# Mutating a nanobody against spermine synthase

The starting design is a nanobody whose three binding loops, CDR1, CDR2 and CDR3, sit against spermine synthase from Paenibacillaceae. Every structure and outcome here is a prediction, with no binding measurements behind it.

Target sequence: MAKEISKYSEIAVYEAAQLYGETGRFRFLQFGEDAVQGAVDLRRPERIVLEYPRAIMALMEHGSPAFRDVFIIGHGIGTLAAHYPEKRFVTAELDDKVVELSRAFFGYAGDNVIVGDGRKVLEQQVSGSLDYIVLDAFTKEGTPPHLTTLEFFAAVREKLRPRGAVILNLMGRPAGDKRIGPVYTTLREVFPYARAFYLPDRDAAEASGLRNILLVGSGCGIETPGSRNMAGFVELEIEPGYILRDRRPRGQAEDTGI

Starting nanobody: QVQLQESGGGLVQAGGSLRLSCAASGSTFSLYDMGWYRQAPGKLRELVAAISSRGSIQYADSVKGRFTISRDNAKNTVYLQMNSLKAEDTAVYYCNANRLRGKFLGEYWGQGTQVTVSS

Predicted structure:
């Protein structure tokens, strides 16, 4: 379909006739060689193909059936925002090529995507105005470090309504992951309630491999539907880690040469 | 990591038959959605037939009724039985295996096998 090199990654649009135990016509937005940022079923465009968007939708609808205001970091093909045309979604996307491809190949029609750094765009939102903040940002090195720090989560909490929640889509291993524990522990420093979920793999050879890990943080108790209603995601127990903080402005924070 | 090896191609007279095989190694084959694609010179690669991990089957309109896709999970092999071959079926035939695990697409292709249909 298409292949582009942006300032941030190699991006491709690809199709397949067979996927998810089905036959049909599936289109993907792909980063690098194997990282999918979104997928559509071209024969059933209203269908939400990937499991993690379906799990996020279930979390939002169950937690606040009347939610209206959502901020997303990471656009992909615009799956969540496009599913709720009657609600107020604003998305920050760092890579303008992602936005262009979402329109050209995936039919994204909204005008609610701001090209920019997700944290900077979030900081410009009205305090206390959001029901949900969804972090769905991915680079070849994983979630950008400045989007998982104590200072970032404090900014997230400032922008959320008192009963609002943050939902993070992370890539990690369900056991022993060096990044998931610290992110969870840092989230818990800001939000008194946090829960984690992952999608088990049916292939035993992949049981410990990378997959989507959803973290949810809130000032209120987090109510969830059962795993049948979360696209197969089940609760995950996280080993605590250390607190993540913003890096100092320069690598020489102890710099004597000012 | 999945490796795919096609076999069974060759030269055949119009109206004849061939059976292509694709042997898979390196992963749990039964979880993969499998397909046969073909590419003629100067043309784009096109779907011929697909068979999902759950047994759902799809054919291109141009081969319906003449070609049959099947799989044998015990032998890690997918087959394409090609009957009533026509000159327009001449192409390189590729085996494809797909599995999407969250954000990770496992997509694998064989090297291809040539099928030539003479009139």
């Amino acid at each position: 379909m298409a292949k582009e090199i942006s300032k941030y990654s190699e991006i491709a649009v690809y199709e397949a006739a067979q996927l998810y135990g089905e036959t049909g016509r599936f289109r993907f937005l792909q980063f690098g060689e194997d990282a999918v940022q979104g997928a559509v079923d071209l024969r059933r465009p209203e269908r939400i193909v990937l499991e993690y968007p379906r799990a996020i939708m279930a979390l939002m609808e169950h937690g606040s059936p009347a939610f209206r205001d959502v901020f997303i970091i990471g656009h992909g093909i615009g799956t969540l925002a496009a599913h709720y045309p009657e609600k107020r979604f604003v998305t920050a996307e760092l890579d303008d090529k992602v936005v262009e491809l979402s329109r050209a190949f995936f039919g994204y029609a909204g005008d609610n995507v701001i090209v920019g750094d997700g944290r900077k765009v979030l900081e410009q939102q009205v305090s206390g105005s959001l029901d949900y903040i969804v972090l769905d940002a991915f680079t070849k090195e994983g979630t950008p470090p400045h989007l998982t720090t104590l200072e970032f989560f404090a900014a997230v909490r400032e922008k959320l309504r008192p009963r609002g929640a943050v939902i993070l889509n992370l890539m990690g291993r369900p056991a022993g992951d060096k990044r998931i524990g610290p992110v969870y522990t840092t989230l818990r420093e800001v939000f008194p309630y946090a829960r984690a979920f992952y999608l088990p793999d049916r292939d035993a050879a992949e049981a410990s491999g990378l997959r989507n890990i959803l973290l949810v943080g809130s000032g209120c108790g987090i109510e969830t539907p059962g795993s049948r209603n979360m696209a197969g995601f089940v609760e995950l127990e996280i080993e605590p880690g250390y607190i993540l903080r913003d890096r100092r402005p320069r690598g020489q924070a102890e710099d004597t040469g000012i | 990591q999945v490796q795919l090896q096609e076999s069974g191609g060759g030269l055949v007279q119009a109206g004849g038959s061939l059976r292509l095989s694709c042997a898979a190694s390196g992963s749990t084959f039964s979880l993969y959605d499998m397909g046969w694609y073909r590419q003629a010179p100067g043309k784009l690669r096109e779907l011929v037939a697909a068979i999902s991990s759950r047994g759902s089957i799809q054919y291109a309109d141009s081969v319906k009724g003449r070609f049959t896709i099947s799989r044998d999970n015990a032998k890690n092999t997918v087959y394409l039985q090609m009957n009533s071959l026509k000159a327009e079926d001449t192409a390189v035939y590729y085996c494809n295996a797909n599995r999407l695990r969250g954000k990770f697409l496992g997509e694998y292709w064989g090297q291809g096998t040539q099928v030539t249909v003479s009139s």

Residues are numbered sequentially along each chain, not by an antibody scheme. CDR1, CDR2 and framework Tyr37 hold the target loop from Ala17 to Gly24. CDR3 hydrogen-bonds to the backbone of target Asp34 and Val36 and reaches the acidic loop around Asp201. Each round mutates the template, the best nanobody so far.

## Round 1: leucine 100 to isoleucine, glutamate 107 to asparagine

In CDR3, Leu100 rests on target Leu19, Tyr20, Phe28, Val36 and Leu50, while Glu107 grazes Tyr14. What follows from reshaping one and neutralizing the other?

Predicted binding is improved, and this becomes the template. Ile100 packs only on target Leu19 and Val36, and Asn107 stays peripheral, so contacts do not explain the gain. Removing negative charge near an acidic surface may help.

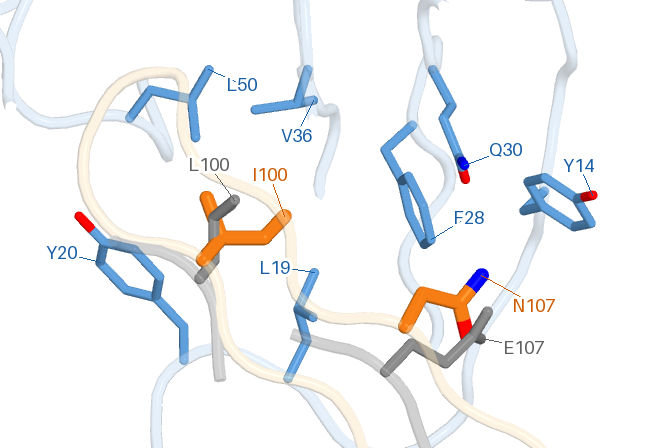
Leucine 100 to isoleucine and glutamate 107 to asparagine near target Tyr14, Leu19 and Val36, with old side chains gray, new ones orange and target residues blue. Only one of the repeated predictions is pictured each time, with dashes for its possible hydrogen bonds; the text follows the consensus of the predictions, so the two can differ.

## Round 2: glycine 35 to leucine, serine 56 to methionine

Gly35 in CDR1 skims target Gln18, and Ser56 in CDR2 hydrogen-bonds to target Thr23. How do larger, nonpolar residues fare?

Predicted affinity falls sharply, so the template stays. Met56 packs on Thr23 without the hydrogen bond, and the nanobody's Tyr37 loses its bonds to target Ala17 and Gln18. Added bulk may displace that loop.

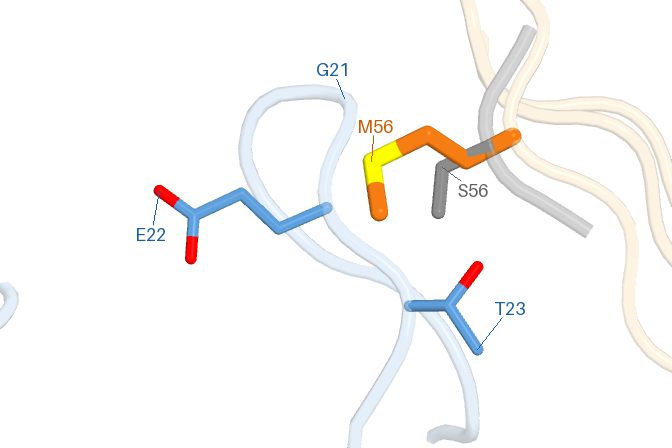
Serine 56 to methionine beside target Gly21, Glu22 and Thr23.

## Round 3: glutamine 58 to methionine, leucine 105 to tyrosine

Gln58 in CDR2 hydrogen-bonds to target Ala17, Gly24 and Arg43, while Leu105 in CDR3 lies against target Gln30, Asp34 and Ala35. What do methionine and tyrosine do here?

The variant is predicted to bind far worse and is dropped. Tyr105 shifts onto target Phe28 and Val36. Met58 lacks glutamine's amide and loses its hydrogen bonds, a plausible cost.

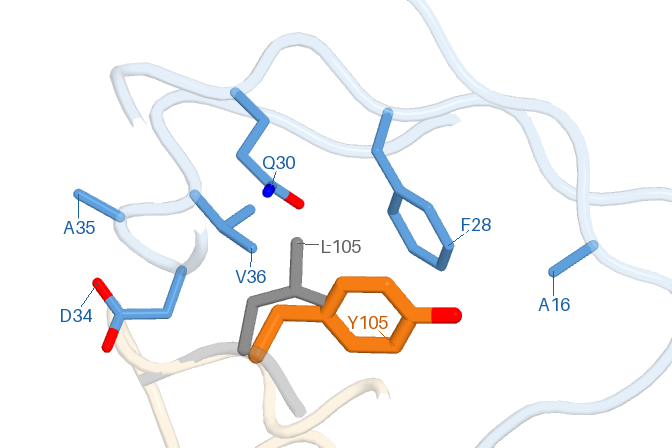
Leucine 105 to tyrosine among target Phe28, Gln30, Asp34 and Val36.

## Round 4: alanine 50 to valine, arginine 101 to lysine

Ala50 in CDR2 packs against target Ala17 and Gln18, and Arg101 in CDR3 brushes target Asp201. Do two conservative mutations matter?

Predicted binding is greatly reduced, and neither is kept. Val50 adds contact with target Thr23 and Lys101 pairs with target Glu206, but the nanobody's Tyr37 loses its hydrogen bonds. Valine may crowd the loop.

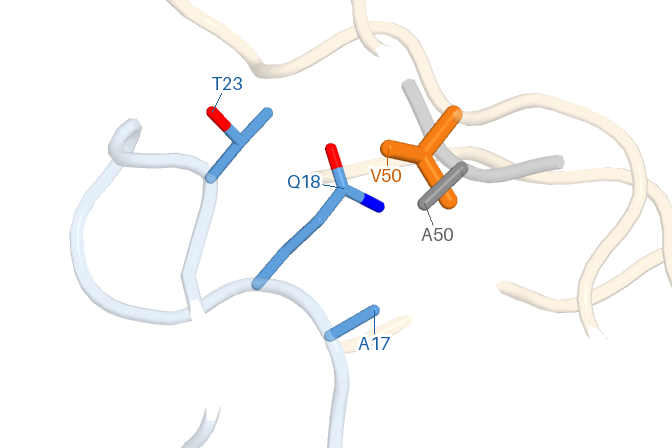
Alanine 50 to valine near target Ala17, Gln18 and Thr23.

## Round 5: arginine 99 to glycine, leucine 105 to methionine

Arg99 in CDR3 forms a salt bridge with target Asp201, and Leu105 sits by target Gln30, Asp34 and Ala35. How does a more flexible pair behave?

Predicted affinity drops steeply, leaving the template in place. The variant cannot be positioned reliably, so its contacts are unknown. Glycine cannot make the salt bridge and may loosen CDR3.

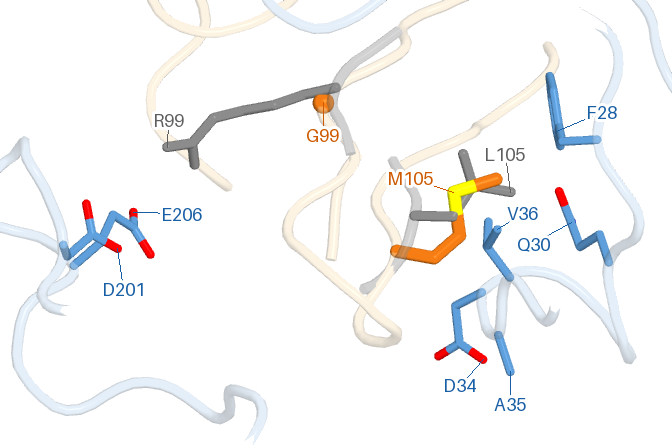
Leucine 105 to methionine and arginine 99 to glycine, with target Gln30, Asp34 and Asp201.

## Round 6: serine 52 to glutamate, isoleucine 57 to asparagine

In CDR2, Ser52 hydrogen-bonds to the backbone of target Gly21 and touches Glu22, while Ile57 grazes Thr23. What does extra polarity do?

It is predicted to weaken binding greatly and is discarded. No dependable pose emerges, though glutamate may be too long here and repelled by target Glu22.

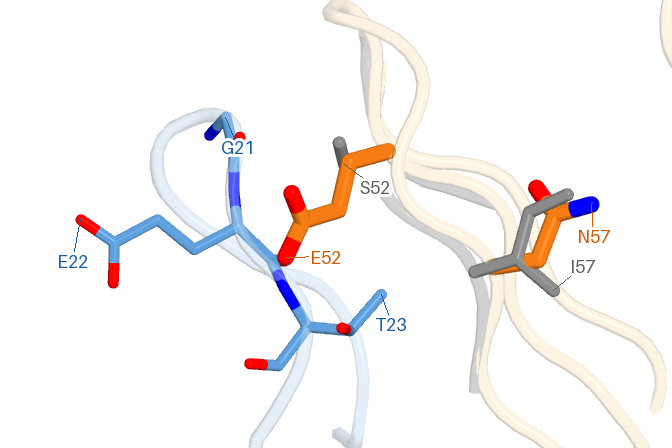
Serine 52 to glutamate and isoleucine 57 to asparagine, laid onto the template's pose beside target Gly21, Glu22 and Thr23.

## Round 7: lysine 103 to threonine, glycine 106 to lysine

In CDR3, Lys103 pairs with target Asp136, hydrogen-bonds to Gln37 and packs on Tyr52 and Met171. Gly106 has no steady partner. What happens when the charge moves?

Predicted affinity rises, giving a new template. Thr103 keeps the backbone bonds to target Val36 and Asn212, adds another hydrogen bond to Asn212 and fits against Ala35 and Phe138. Lys106 forms a salt bridge with target Glu206. Either mutation could drive the gain.

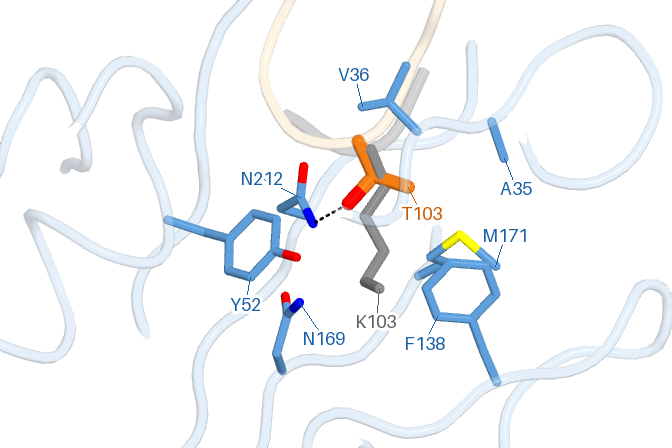
Lysine 103 to threonine among target Ala35, Val36, Phe138 and Asn212.

## Round 8: aspartate 33 to glutamate, phenylalanine 104 to leucine

Asp33 in CDR1 touches target Gln18 and Leu19 and hydrogen-bonds to the backbone of Tyr20 and Gly21. Phe104 in CDR3 covers target Met171, Leu210, Arg211 and Asn212. How do a longer acid and a smaller hydrophobe compare?

The pair is predicted to bind worse and is set aside. Glu33 preserves aspartate's contacts, but Leu104 reaches only Met171, suggesting that this patch suits a broad ring.

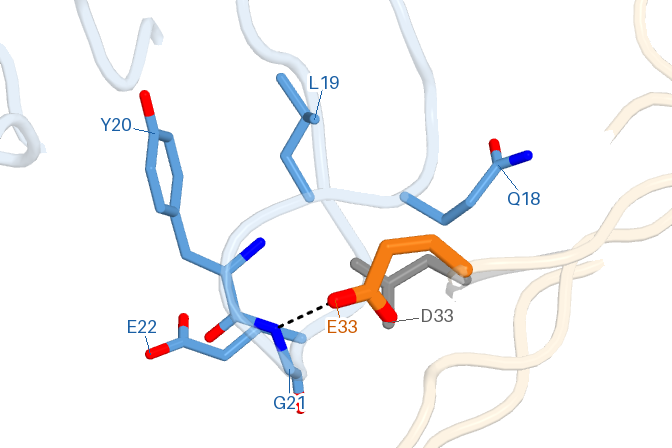
Aspartate 33 to glutamate along target Gln18 to Glu22.

## Round 9: aspartate 33 to glutamate, arginine 99 to valine

Asp33 holds the backbone of target Tyr20 and Gly21, and Arg99 pairs with target Asp201. What if glutamate comes with valine instead?

Predicted affinity falls a long way, and the template stands. Glu33 misses the Tyr20 bond, and Val99 finds no stable contact. Together with round 5, this suggests that Arg99's salt bridge matters, although neither round isolates it.

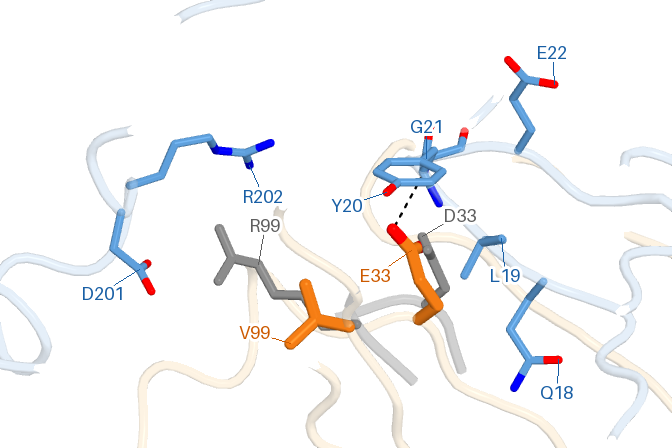
Aspartate 33 to glutamate and arginine 99 to valine, with target Tyr20, Gly21 and Asp201.

## Round 10: phenylalanine 104 to arginine, lysine 106 to glycine

Phe104 lies on the patch around target Met171 and Leu210, and Lys106 pairs with target Glu206. What comes of relocating this charge?

Predicted binding is reduced, so both are dropped. Arg104 forms salt bridges with target Asp34 and Glu206 but retains only Met171 from the ring's patch, and Gly106 has no lasting contact. The new ion pairs apparently do not repay the losses.

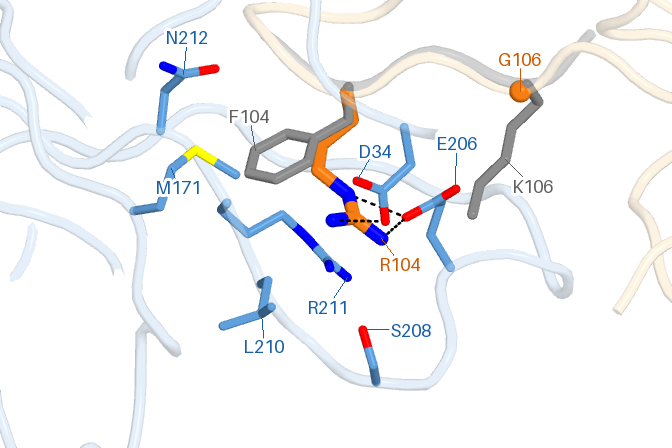
Phenylalanine 104 to arginine and lysine 106 to glycine near target Asp34, Met171, Glu206 and Leu210.

## Round 11: aspartate 33 to valine, serine 56 to proline

Asp33 hydrogen-bonds to target Tyr20 and Gly21, and Ser56 to target Thr23. How do nonpolar replacements perform?

They are predicted to weaken binding severely and are not kept. Val33 packs only on target Gln18, and Pro56 rests on Thr23. Neither side chain can hydrogen-bond, which probably loosens the hold on this loop.

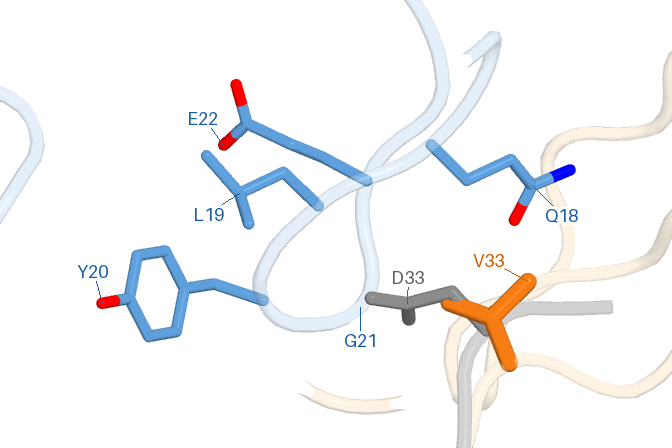
Aspartate 33 to valine beside target Gln18, Tyr20 and Gly21.

## Round 12: methionine 34 to arginine, leucine 105 to phenylalanine

Met34 in CDR1 skims target Gln18, while Leu105 nestles among target Phe28, Gln30, Asp34 and Val36. What do larger residues bring?

Predicted affinity falls, and the template is retained. Arg34 bonds to Gln18 through its backbone. Phe105 keeps Val36 and the Asp34 backbone bond but trades its other packing for target Tyr14. As in round 3, a ring may fit less well than leucine.

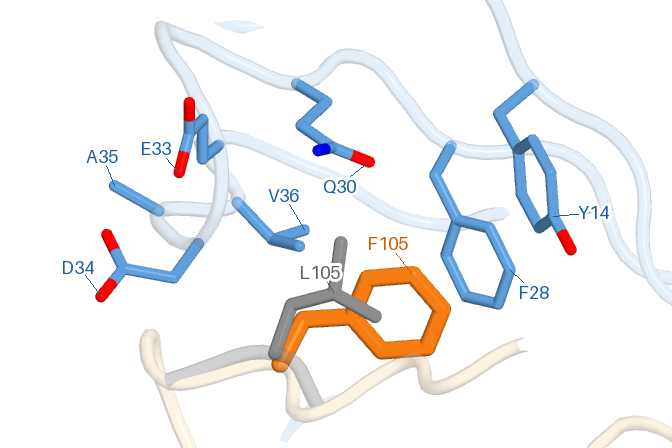
Leucine 105 to phenylalanine near target Tyr14, Phe28, Gln30 and Val36.

## Round 13: glycine 26 to alanine, methionine 34 to phenylalanine

In CDR1, Gly26 brushes target Ala205 and Met34 brushes target Gln18. What is the effect of enlarging both?

Predicted binding is essentially unchanged, so the template stays. Ala26 makes no steady contact and Phe34 still only grazes Gln18, suggesting that neither side chain contributes much directly.

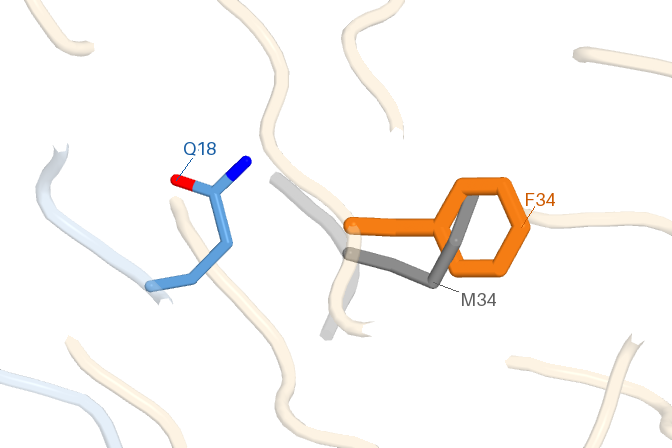
Methionine 34 to phenylalanine near target Gln18.

## Round 14: alanine 50 to threonine, serine 56 to leucine

Ala50 sits against target Ala17 and Gln18, and Ser56 hydrogen-bonds to target Thr23. How does CDR2 take branched side chains?

The variant is predicted to bind worse and is discarded. Thr50 loses Ala17, and Leu56 makes only glancing contacts. Alongside rounds 2, 4 and 11, this points toward small residues here, with a hydroxyl at 56.

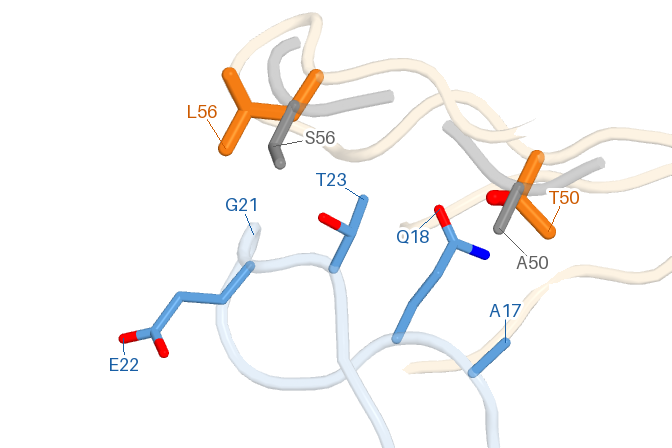
Alanine 50 to threonine and serine 56 to leucine by target Ala17, Gln18 and Thr23.

## Round 15: asparagine 98 to leucine, isoleucine 100 to leucine

In CDR3, Asn98 touches target Leu19, and Ile100 packs on target Leu19, Tyr20 and Val36. What do two leucines do?

Predicted binding is improved, and this becomes the template. Leu100 additionally reaches target Leu50, and the nanobody's Gly102 gains a backbone bond to Tyr20. Leu98 makes only light contacts. Fuller hydrophobic packing may help, but position 100 has now changed both ways in improved variants, so the partner mutations may matter more.

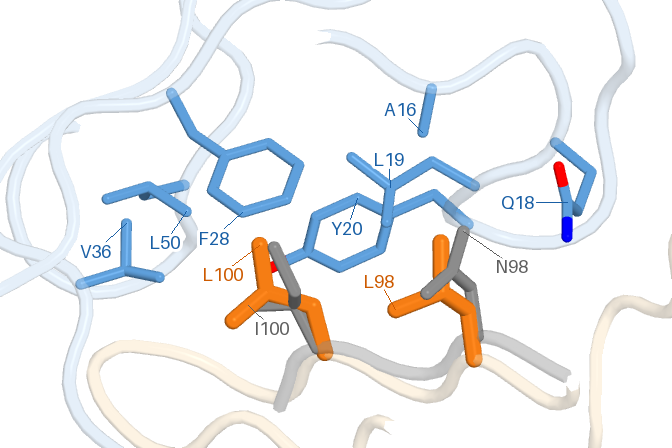
Isoleucine 100 to leucine and asparagine 98 to leucine among target Leu19, Tyr20, Val36 and Leu50.

## Round 16: arginine 54 to isoleucine, arginine 101 to asparagine

Arg54 in CDR2 rests on target Gly21. Arg101 now pairs with target Glu51, packs on Leu199 and hydrogen-bonds to the backbone of Pro200. What happens when both become neutral?

Predicted affinity falls, and neither mutation is kept. Ile54 still touches Gly21, whereas Asn101 merely packs on target Asp201. Losing arginine's reach and charge at 101 is the likelier cause.

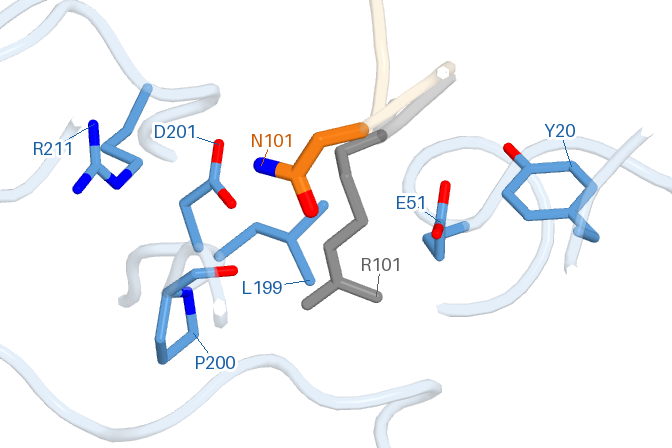
Arginine 101 to asparagine near target Glu51, Leu199, Pro200 and Asp201.

## What this target wants

The best design comes from round 15. It has a confidently modelled interface and is predicted to bind far better than the start. It gains Leu98, Thr103, Lys106 and Asn107, with position 100 back to leucine.

Final nanobody: QVQLQESGGGLVQAGGSLRLSCAASGSTFSLYDMGWYRQAPGKLRELVAAISSRGSIQYADSVKGRFTISRDNAKNTVYLQMNSLKAEDTAVYYCNALRLRGTFLKNYWGQGTQVTVSS

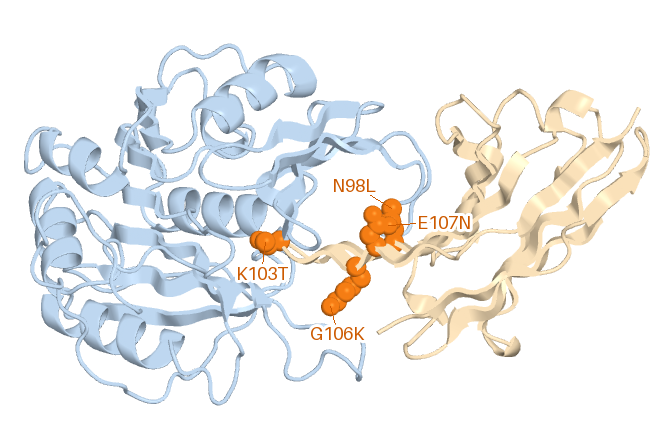
The whole final complex, with the target pale blue, the nanobody pale orange and side chains that differ from the start as orange spheres.

Because mutations come in pairs, individual preferences are inferences. Along the target's Ala17 to Gly24 loop, the predictions favor hydrogen bonds from the nanobody's Asp33, Tyr37, Ser52, Ser56 and Gln58, with a small Ala50. Tyr37 loses bonds in many variants predicted to bind worse.

In CDR3, they favor a branched hydrophobe at 100, compact polar threonine at 103, an aromatic ring at 104 and leucine at 105. Positive Arg99, Arg101 and Lys106 meet target Asp201, Glu51 and Glu206, respectively.

The predictions argue against crowding the Ala17 to Gly24 loop, replacing its polar partners with nonpolar ones, placing an acid beside target Glu22, or removing the CDR3 arginines.